Engineer: The target is a DUF4332 domain-containing protein from Cyanophyceae, possibly just one domain of it.

Target sequence: MAAINRHSYALRQLPGLSQEHWQLLHTAGLTTTDDLLKVARSPQQLQAIAAQLKLAPRYLQKWAALAELASLPSVGSDYCGLLLHSGVASVAQLAQQAPGRLHTQIRKLHTMTLRRSDLCPTPDQVVQWVREAKLVKGL

Starting binder: MSEEEEEEALEELMEELSDLYWLFAINLDNTDDASEAEKVYKKFLKAFEKLERKARKKGNEEALKLVREYKEVFEEVFEDRKKDLRRR

Backbone model:
């Protein structure tokens, strides 16, 4: 088991995943975020699934990025979307961030891009996100 | 344009910027060195500049502010990626 208990969710719990898209993923046997992450580790497999479902690969890339970020306990499904829209697309990328600067970037974009004003993170939350990401990557 | 039409246009621009930006972030993360990262940056910079011109033609001050804020973050993310890749 990893040092951090990474979370897996039903795909319908991810933000921005419509019922129609969730049902399409289900037809390909993808029901959890872990399922999606396994496919996304292989660019060839991701492209094949996208072609099978008649989806642009960018949809699968987006959902896989959300799934990976959401797997961190302090990020979850609540903050994975915010991280992606702030320019953080992976746990590895998150682990390299300076927390104070990341928080400043998030604040810049929050009022203009987010539909959920109740999700502005505190600086301490961003510090925890980066710490968990570093632990997963062995940093 | 009515207030409703201006709001729809702003929301459409926000979606276009958001889609372009997260795709940029994903492509940038997949680069192996600073030279590749710069190629990705230049490709997406052209796309961002196209959206900026679209926003300017509509004359919407909020849209222009949004595009400028995205460009600032876009540049910061690129510079950080270059630094990370050069340390490898």
């Amino acid at each position: 088991m990893a040092a951090i208990n990474r979370h897996s969710y039903a795909l319908r719990q991810l933000p921005g995943l419509s019922q129609e898209h969730w049902q399409l993923l289900h037809t390909a046997g993808l029901t959890t975020t872990d399922d999606l992450l396994k496919v996304a580790r292989s660019p060839q497999q991701l492209q094949a699934i996208a072609a099978q479902l008649k989806l642009a690969p960018r949809y699968l890339q987006k959902w896989a990025a959300l799934a990976e970020l959401a797997s961190l306990p302090s990020v979850g499904s609540d903050y994975c979307g915010l991280l992606l829209h702030s320019g953080v697309a992976s746990v590895a990328q998150l682990a390299q961030q300076a927390p104070g600067r990341l928080h400043t970037q998030i604040r810049k974009l929050h009022t203009m891009t987010l539909r959920r004003s109740d999700l502005c993170p505190t600086p301490d939350q961003v510090v925890q996100w980066v710490r968990e990401a570093k632990l997963v990557k062995g940093l | 344009m009515s207030e409703e039409e201006e709001e729809e246009a702003l929301e459409e621009l926000m979606e276009e910027l958001s889609d372009l930006y997260w795709l940029f972030a994903i492509n940038l993360d997949n680069t192996d060195d600073a030279s590749e990262a710069e190629k990705v940056y230049k490709k997406f910079l052209k796309a961002f500049e196209k959206l900026e011109r679209k926003a300017r033609k509509k004359g919407n001050e909020e849209a222009l502010k949004l595009v400028r804020e995205y460009k600032e973050v876009f540049e910061e993310v690129f510079e950080d990626r270059k630094k990370d890749l050069r340390r490898r």

Analyst: Every structure here, and every gain, loss or tie, is computed rather than measured.

Engineer: The first step is Trp22Phe, in the binder's first helix. The starting design has no reliable placement on the target, so Trp22 has no known partners. Better, worse or a tie?

Analyst: A predicted tie, so the start remains the incumbent. Phe22 lies against the target's Gln61, Lys62, Ala65, Leu84 and Ala89, but the smaller ring brings no evident advantage.

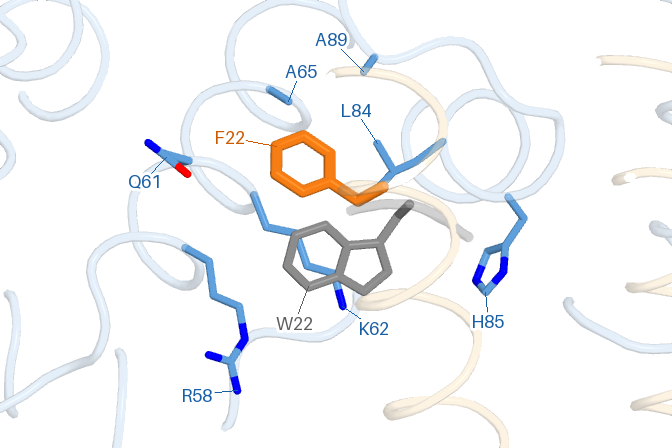
Trp22Phe near the target's Lys62, Leu84 and Ala89, with the old side chain gray, the new one orange and target residues blue. The close-ups each come from a single predicted structure, whose polar contacts are dashed; a bond that most other predictions lack is treated as absent in the text.

Engineer: Ile26 is a turn further along, also without known partners. Is Ile26Val likely to make the binder stickier?

Analyst: No, predicted binding is about unchanged. Valine, one carbon shorter, only grazes the target's Ala89 and probably offers little to anchor the binder.

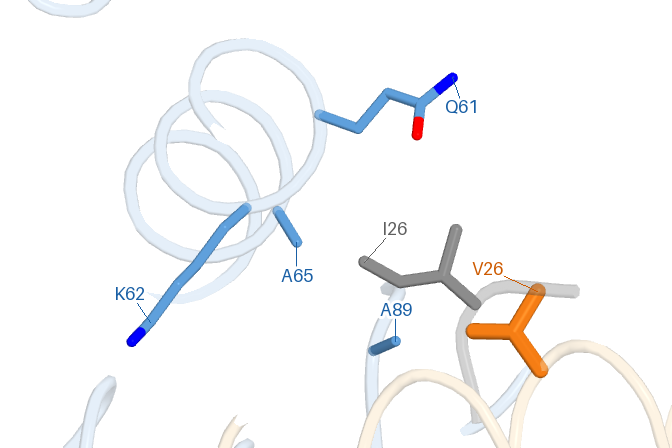
Ile26Val with the target's Gln61, Lys62, Ala65 and Ala89.

Engineer: Would Glu11Asp in the first helix, plus Glu62Trp in the third, destabilise the complex? Neither glutamate has a defined contact.

Analyst: No, stability likely stays the same. The binder's placement remains uncertain, so there are no contacts to interpret.

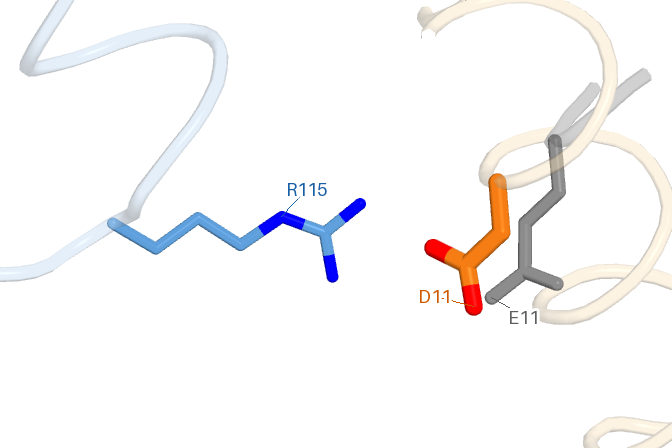
Glu11Asp with the target's Arg115.

Engineer: What would you expect from Glu72Lys? It reverses a third-helix charge with no established partner.

Analyst: Weaker binding, likely, and still no dependable placement. The target may disfavor a positive charge here, though no contact shows that.

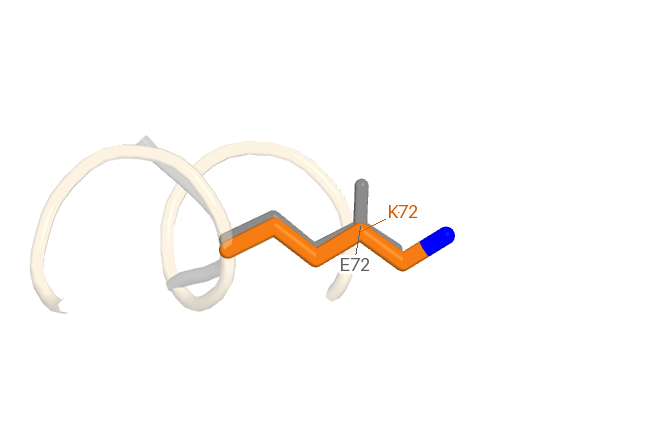
Glu72Lys, with the old binder laid onto the new pose and no target residue near enough to draw.

Engineer: Would Ile26Arg help the binder engage? The isoleucine's partners are still undefined.

Analyst: No, predicted engagement seems unaffected. Trading a hydrophobic side chain for a long, charged one leaves the docking unresolved.

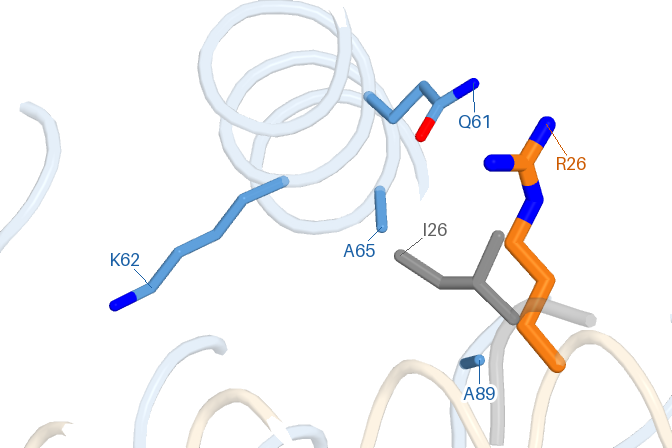
Ile26Arg with the target's Gln61, Lys62, Ala65 and Ala89.

Engineer: How would you tag Ser18Ala with Glu76Gln? They sit in the first and third helices, with no reliable contacts.

Analyst: A computed tie. Ala18 rests on the target's His85, while Gln76 brushes its Arg101 and Gln105. Removing a hydroxyl and a charge gives no net gain, so the start stays.

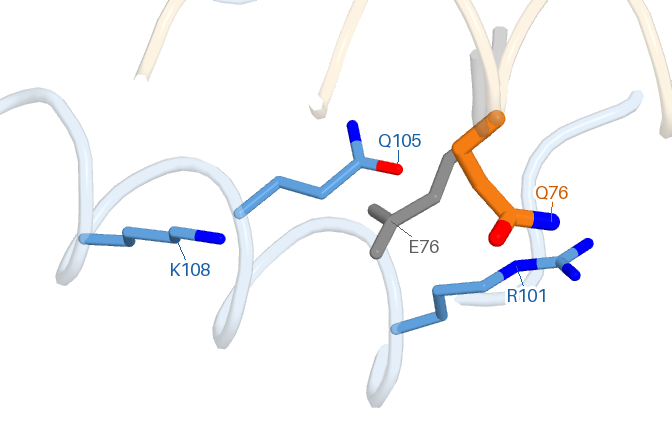
Glu76Gln with the target's Arg101, Gln105 and Lys108.

Engineer: Are Leu23Pro, in the first helix, and Asp80Glu, in the third, likely to make it stickier? Neither original residue has a known partner.

Analyst: Yes, likely much stickier, and this becomes the incumbent with both replacements. The binder now has a defined position. Glu80 lies against the target's Arg101, while Pro23 makes no consistent contact. The longer acid may reach the arginine more easily, and proline may reshape its helix, but their contributions can't be separated.

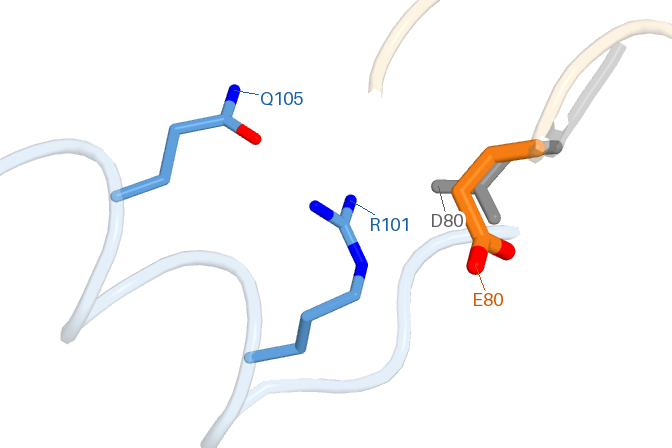
Asp80Glu with the target's Arg101 and Gln105.

Engineer: In this incumbent, the third helix's Val77 sits against Gly87 in a target loop. Would Val77His destabilise the complex?

Analyst: Yes, it is likely destabilised. His77 meets the target's Gln93 instead, and the binder shifts. Its Asp19 gains a salt bridge to the target's Lys62, but its Tyr21, Ala25 and Ile26 lose their packing against His85, Gly87 and Ala65, respectively. Histidine may be too bulky to lie so near the loop.

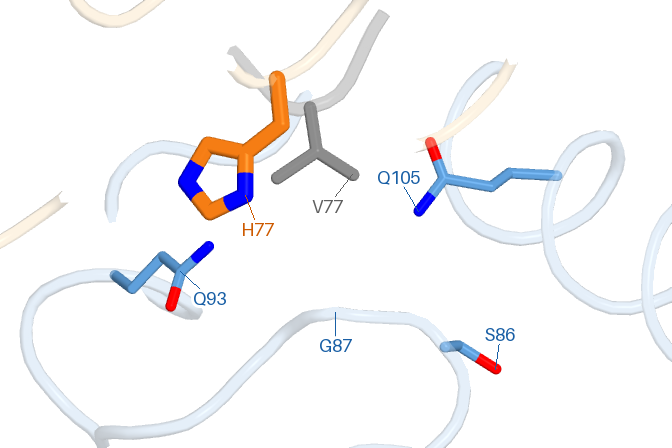
Val77His with the target's Ser86, Gly87, Gln93 and Gln105.

Engineer: The binder's Asp29 hydrogen-bonds to the target's Ser90 and touches Gln93, while its Tyr70 leans on Leu109 and Thr113. What would you expect from Asp29Gly with Tyr70Phe?

Analyst: Weaker binding, probably. Gly29 only skims Gln93, and Phe70 only skims the target's Met112. The binder also loses Glu62's salt bridge to Arg115 and Asp84's contact with Gln96. Glycine has no side chain to bond with Ser90, which could matter, but either replacement may be responsible.

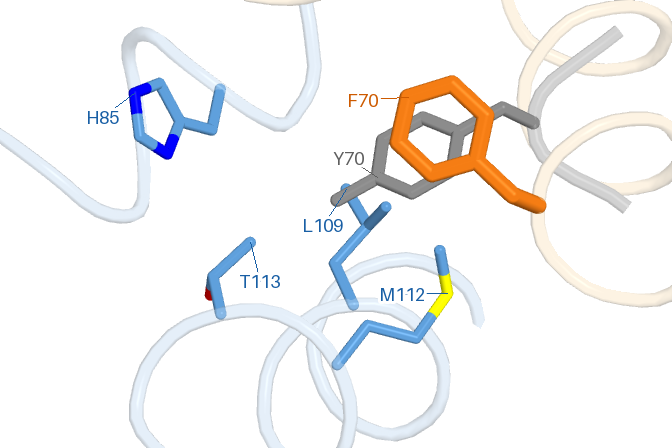
Tyr70Phe with the target's His85, Leu109, Met112 and Thr113.

Engineer: The binder's Glu76 lightly contacts the target's Arg101 and Gln105. Would Glu76Lys help engagement?

Analyst: No, it should hinder it severely, and the model can no longer place the binder reliably. Lysine probably meets repulsion from the target's Arg101 and nearby Lys108. Even a lightly touching residue may matter through its charge.

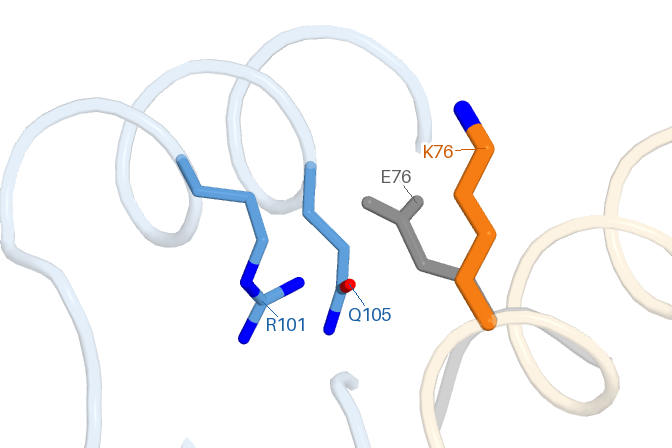
Glu76Lys laid onto the earlier design's pose, with the target's Arg101 and Gln105.

Engineer: Back to the binder's Tyr70, against the target's Leu109 and Thr113. Is Tyr70Asn better, worse or a tie?

Analyst: Predicted to be worse. Asn70 makes only glancing contact with those two and the target's His85, and the binder's Asp84 comes away from Gln96. A small polar amide is probably a poor partner for leucine.

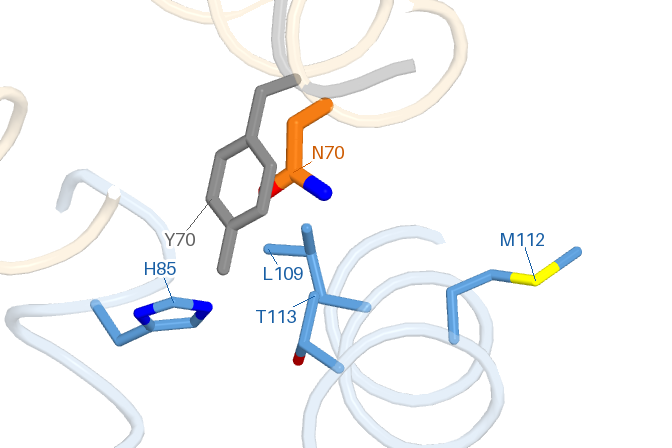
Tyr70Asn with the target's His85, Leu109, Met112 and Thr113.

Engineer: The binder's Trp22 covers the target's Arg58, Lys62 and Leu84, and its Asp84, late in the third helix, touches Gln96. Would Trp22Met with Asp84Asn make it stickier?

Analyst: No, likely less sticky. Met22 keeps Lys62 and Leu84 but loses Arg58, and Asn84 hardly reaches Gln96. Methionine may cover too little of the surface the broad ring spans, though the lost charge could also contribute.

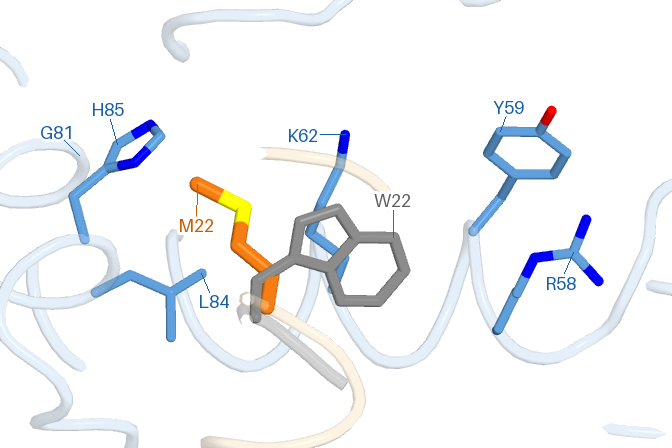
Trp22Met with the target's Arg58, Tyr59, Lys62, Leu84 and His85.

Engineer: The binder's Glu72 forms a salt bridge with the target's Lys108, and its Glu80 lies against Arg101. Would Glu72Asp with Glu80Lys destabilise the complex?

Analyst: Yes, that is the prediction. Asp72 has no lasting partner, and Lys80 moves to the target's Gln97. Aspartate may be too short for the bridge, and arginine may repel the new lysine; either could explain the decline.

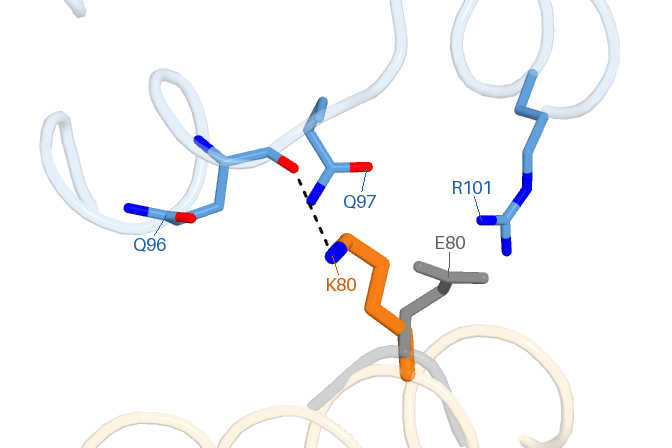
Glu80Lys with the target's Gln96, Gln97 and Arg101.

Engineer: What about Tyr70Thr? The incumbent's tyrosine still rests on the target's Leu109 and Thr113.

Analyst: Expect roughly unchanged binding, so the incumbent stays. Thr70 keeps Leu109, although the binder's Glu72 loses its bridge to Lys108. Threonine's methyl group may supply nonpolar contact that asparagine lacks, suggesting a ring isn't essential here.

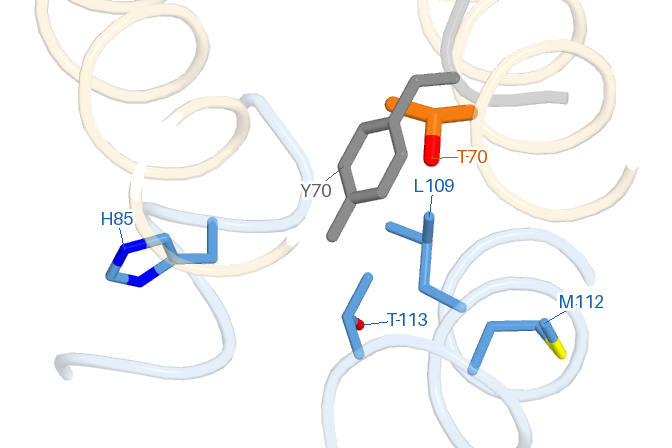
Tyr70Thr with the target's His85, Leu109, Met112 and Thr113.

Engineer: The binder's Glu72 pairs with the target's Lys108, and neighboring Val73 nestles against Leu109. Would Glu72Gln with Val73Leu help engagement?

Analyst: No, it should hinder it greatly, and the binder's position becomes uncertain. Glutamine can't form a salt bridge, and leucine may crowd a space that fits valine. Their effects can't be told apart.

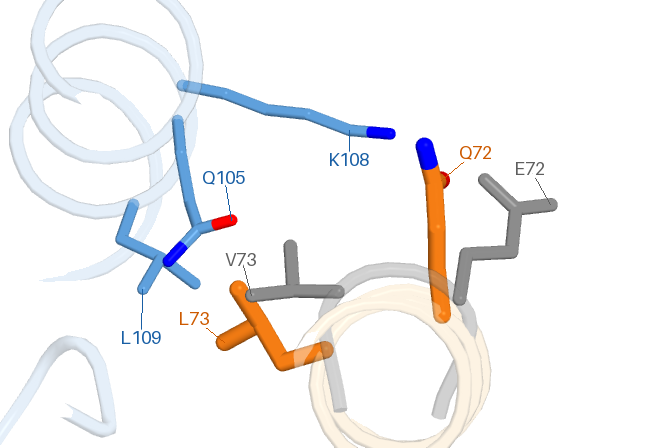
Val73Leu and Glu72Gln laid onto the earlier design's pose, with the target's Gln105, Lys108 and Leu109.

Engineer: Tyr21, in the binder's first helix, lies against the target's His85 and hydrogen-bonds to it. How would you tag Tyr21Phe?

Analyst: Far better, by prediction, and it becomes the incumbent. Phe21 gives up the hydrogen bond but contacts the target's His85, Ser86, Gly87 and Leu109, and the binder's Trp22 now reaches His85 too. Without its hydroxyl, the ring probably settles more snugly into this partly nonpolar patch. That apparently outweighs the binder's losses elsewhere: Met14 against Thr113, Ile26 against Ala89, and Glu62's bridge to Arg115.

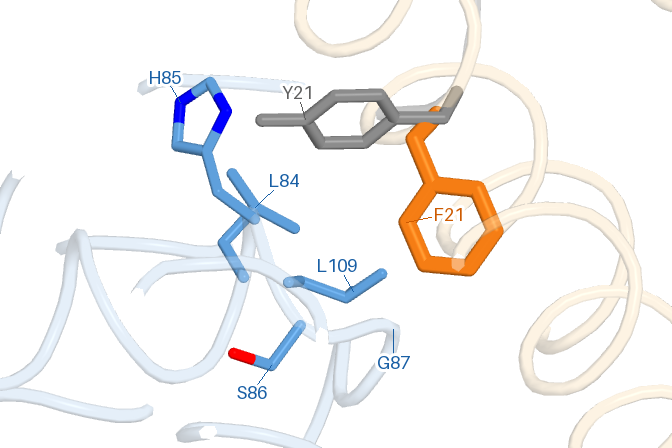
Tyr21Phe with the target's Leu84, His85, Ser86, Gly87 and Leu109.

Engineer: The binder's Trp22 now spans the target's Arg58, Tyr59, Lys62, Leu84 and His85, while its Val77 grazes Ser86, Gly87 and Gln105. Would Trp22Gln with Val77Ser make it stickier?

Analyst: No, likely far less sticky. Gln22 retains only Lys62 and Leu84, while Ser77 grazes the same residues as valine. The binder's Tyr70 gains a hydrogen bond to His85, but its Phe21 loses Leu109 and its Ile26 loses Gln61. The missing ring is a plausible cause, though serine may share the blame.

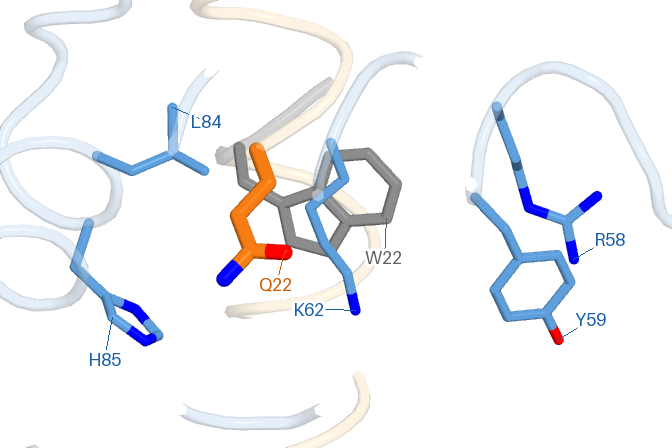
Trp22Gln with the target's Arg58, Tyr59, Lys62, Leu84 and His85.

Engineer: The binder's Asp29 touches the target's Ala89 and hydrogen-bonds to Ser90, and its Asp84 brushes Gln96. Would Asp29Trp with Asp84Lys destabilise the complex?

Analyst: Yes, the predicted destabilisation is large. Trp29 lies against the target's Ala92 and Gln93 instead, Lys84 still only brushes Gln96, and the binder's Phe21 loses Leu109. Tryptophan may be too large for the loop, and removing both acids may also cost attraction to this basic surface.

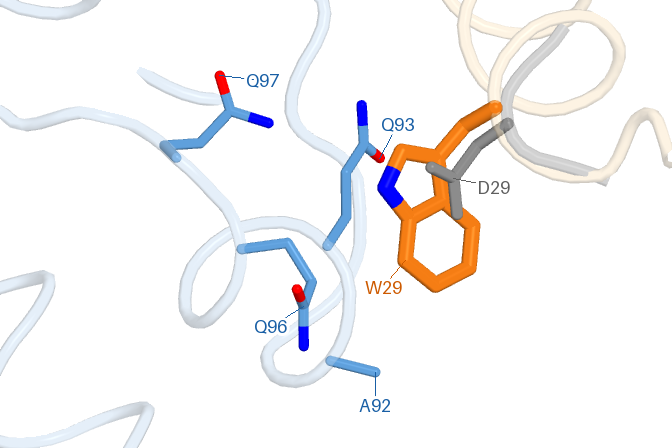
Asp29Trp with the target's Ala92, Gln93, Gln96 and Gln97, the old binder laid onto the new pose.

Engineer: Which design comes out best overall?

Analyst: The one carrying Tyr21Phe, Leu23Pro and Asp80Glu. It is predicted to bind far better than the start, with a confidently modelled interface.

Final binder: MSEEEEEEALEELMEELSDLFWPFAINLDNTDDASEAEKVYKKFLKAFEKLERKARKKGNEEALKLVREYKEVFEEVFEERKKDLRRR

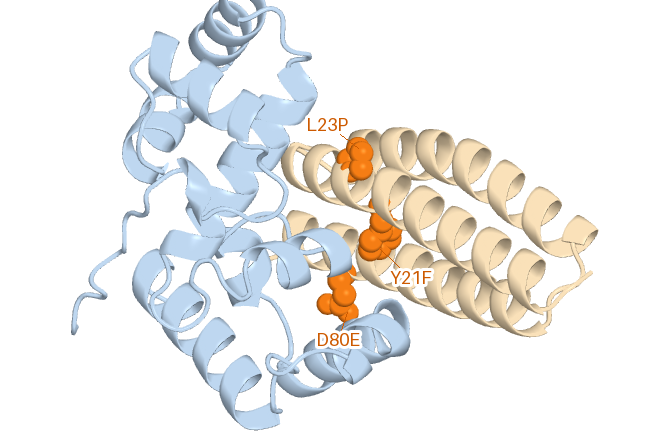
The final complex, with the target pale blue, the binder pale orange and side chains that differ from the start as orange spheres.

Engineer: What does this target want from a binder?

Analyst: The predictions favor nonpolar packing from the first helix and acids along the third. On the first, they favor phenylalanine at 21, against the target's His85 to Gly87 and Leu109, and a broad ring at 22, across Arg58, Tyr59, Lys62 and Leu84. The binder's Ile26 adds packing, while its Ser18 and Asp29 hydrogen-bond to His85 and Ser90. Pro23 stays, though its own contribution is unknown.

On the third helix, they favor glutamates at 72 and 76, bridging to the target's Lys108, and at 80, bridging to Arg101. Compact valines appear to suit 73 and 77, and position 70 accepts tyrosine or threonine against Leu109.

They disfavor lysine at 72 or 76, histidine at 77 and asparagine at 70. With less certainty, because these replacements come in pairs, they also argue against losing the ring at 22, replacing Asp29, enlarging Val73 or putting lysine at 80.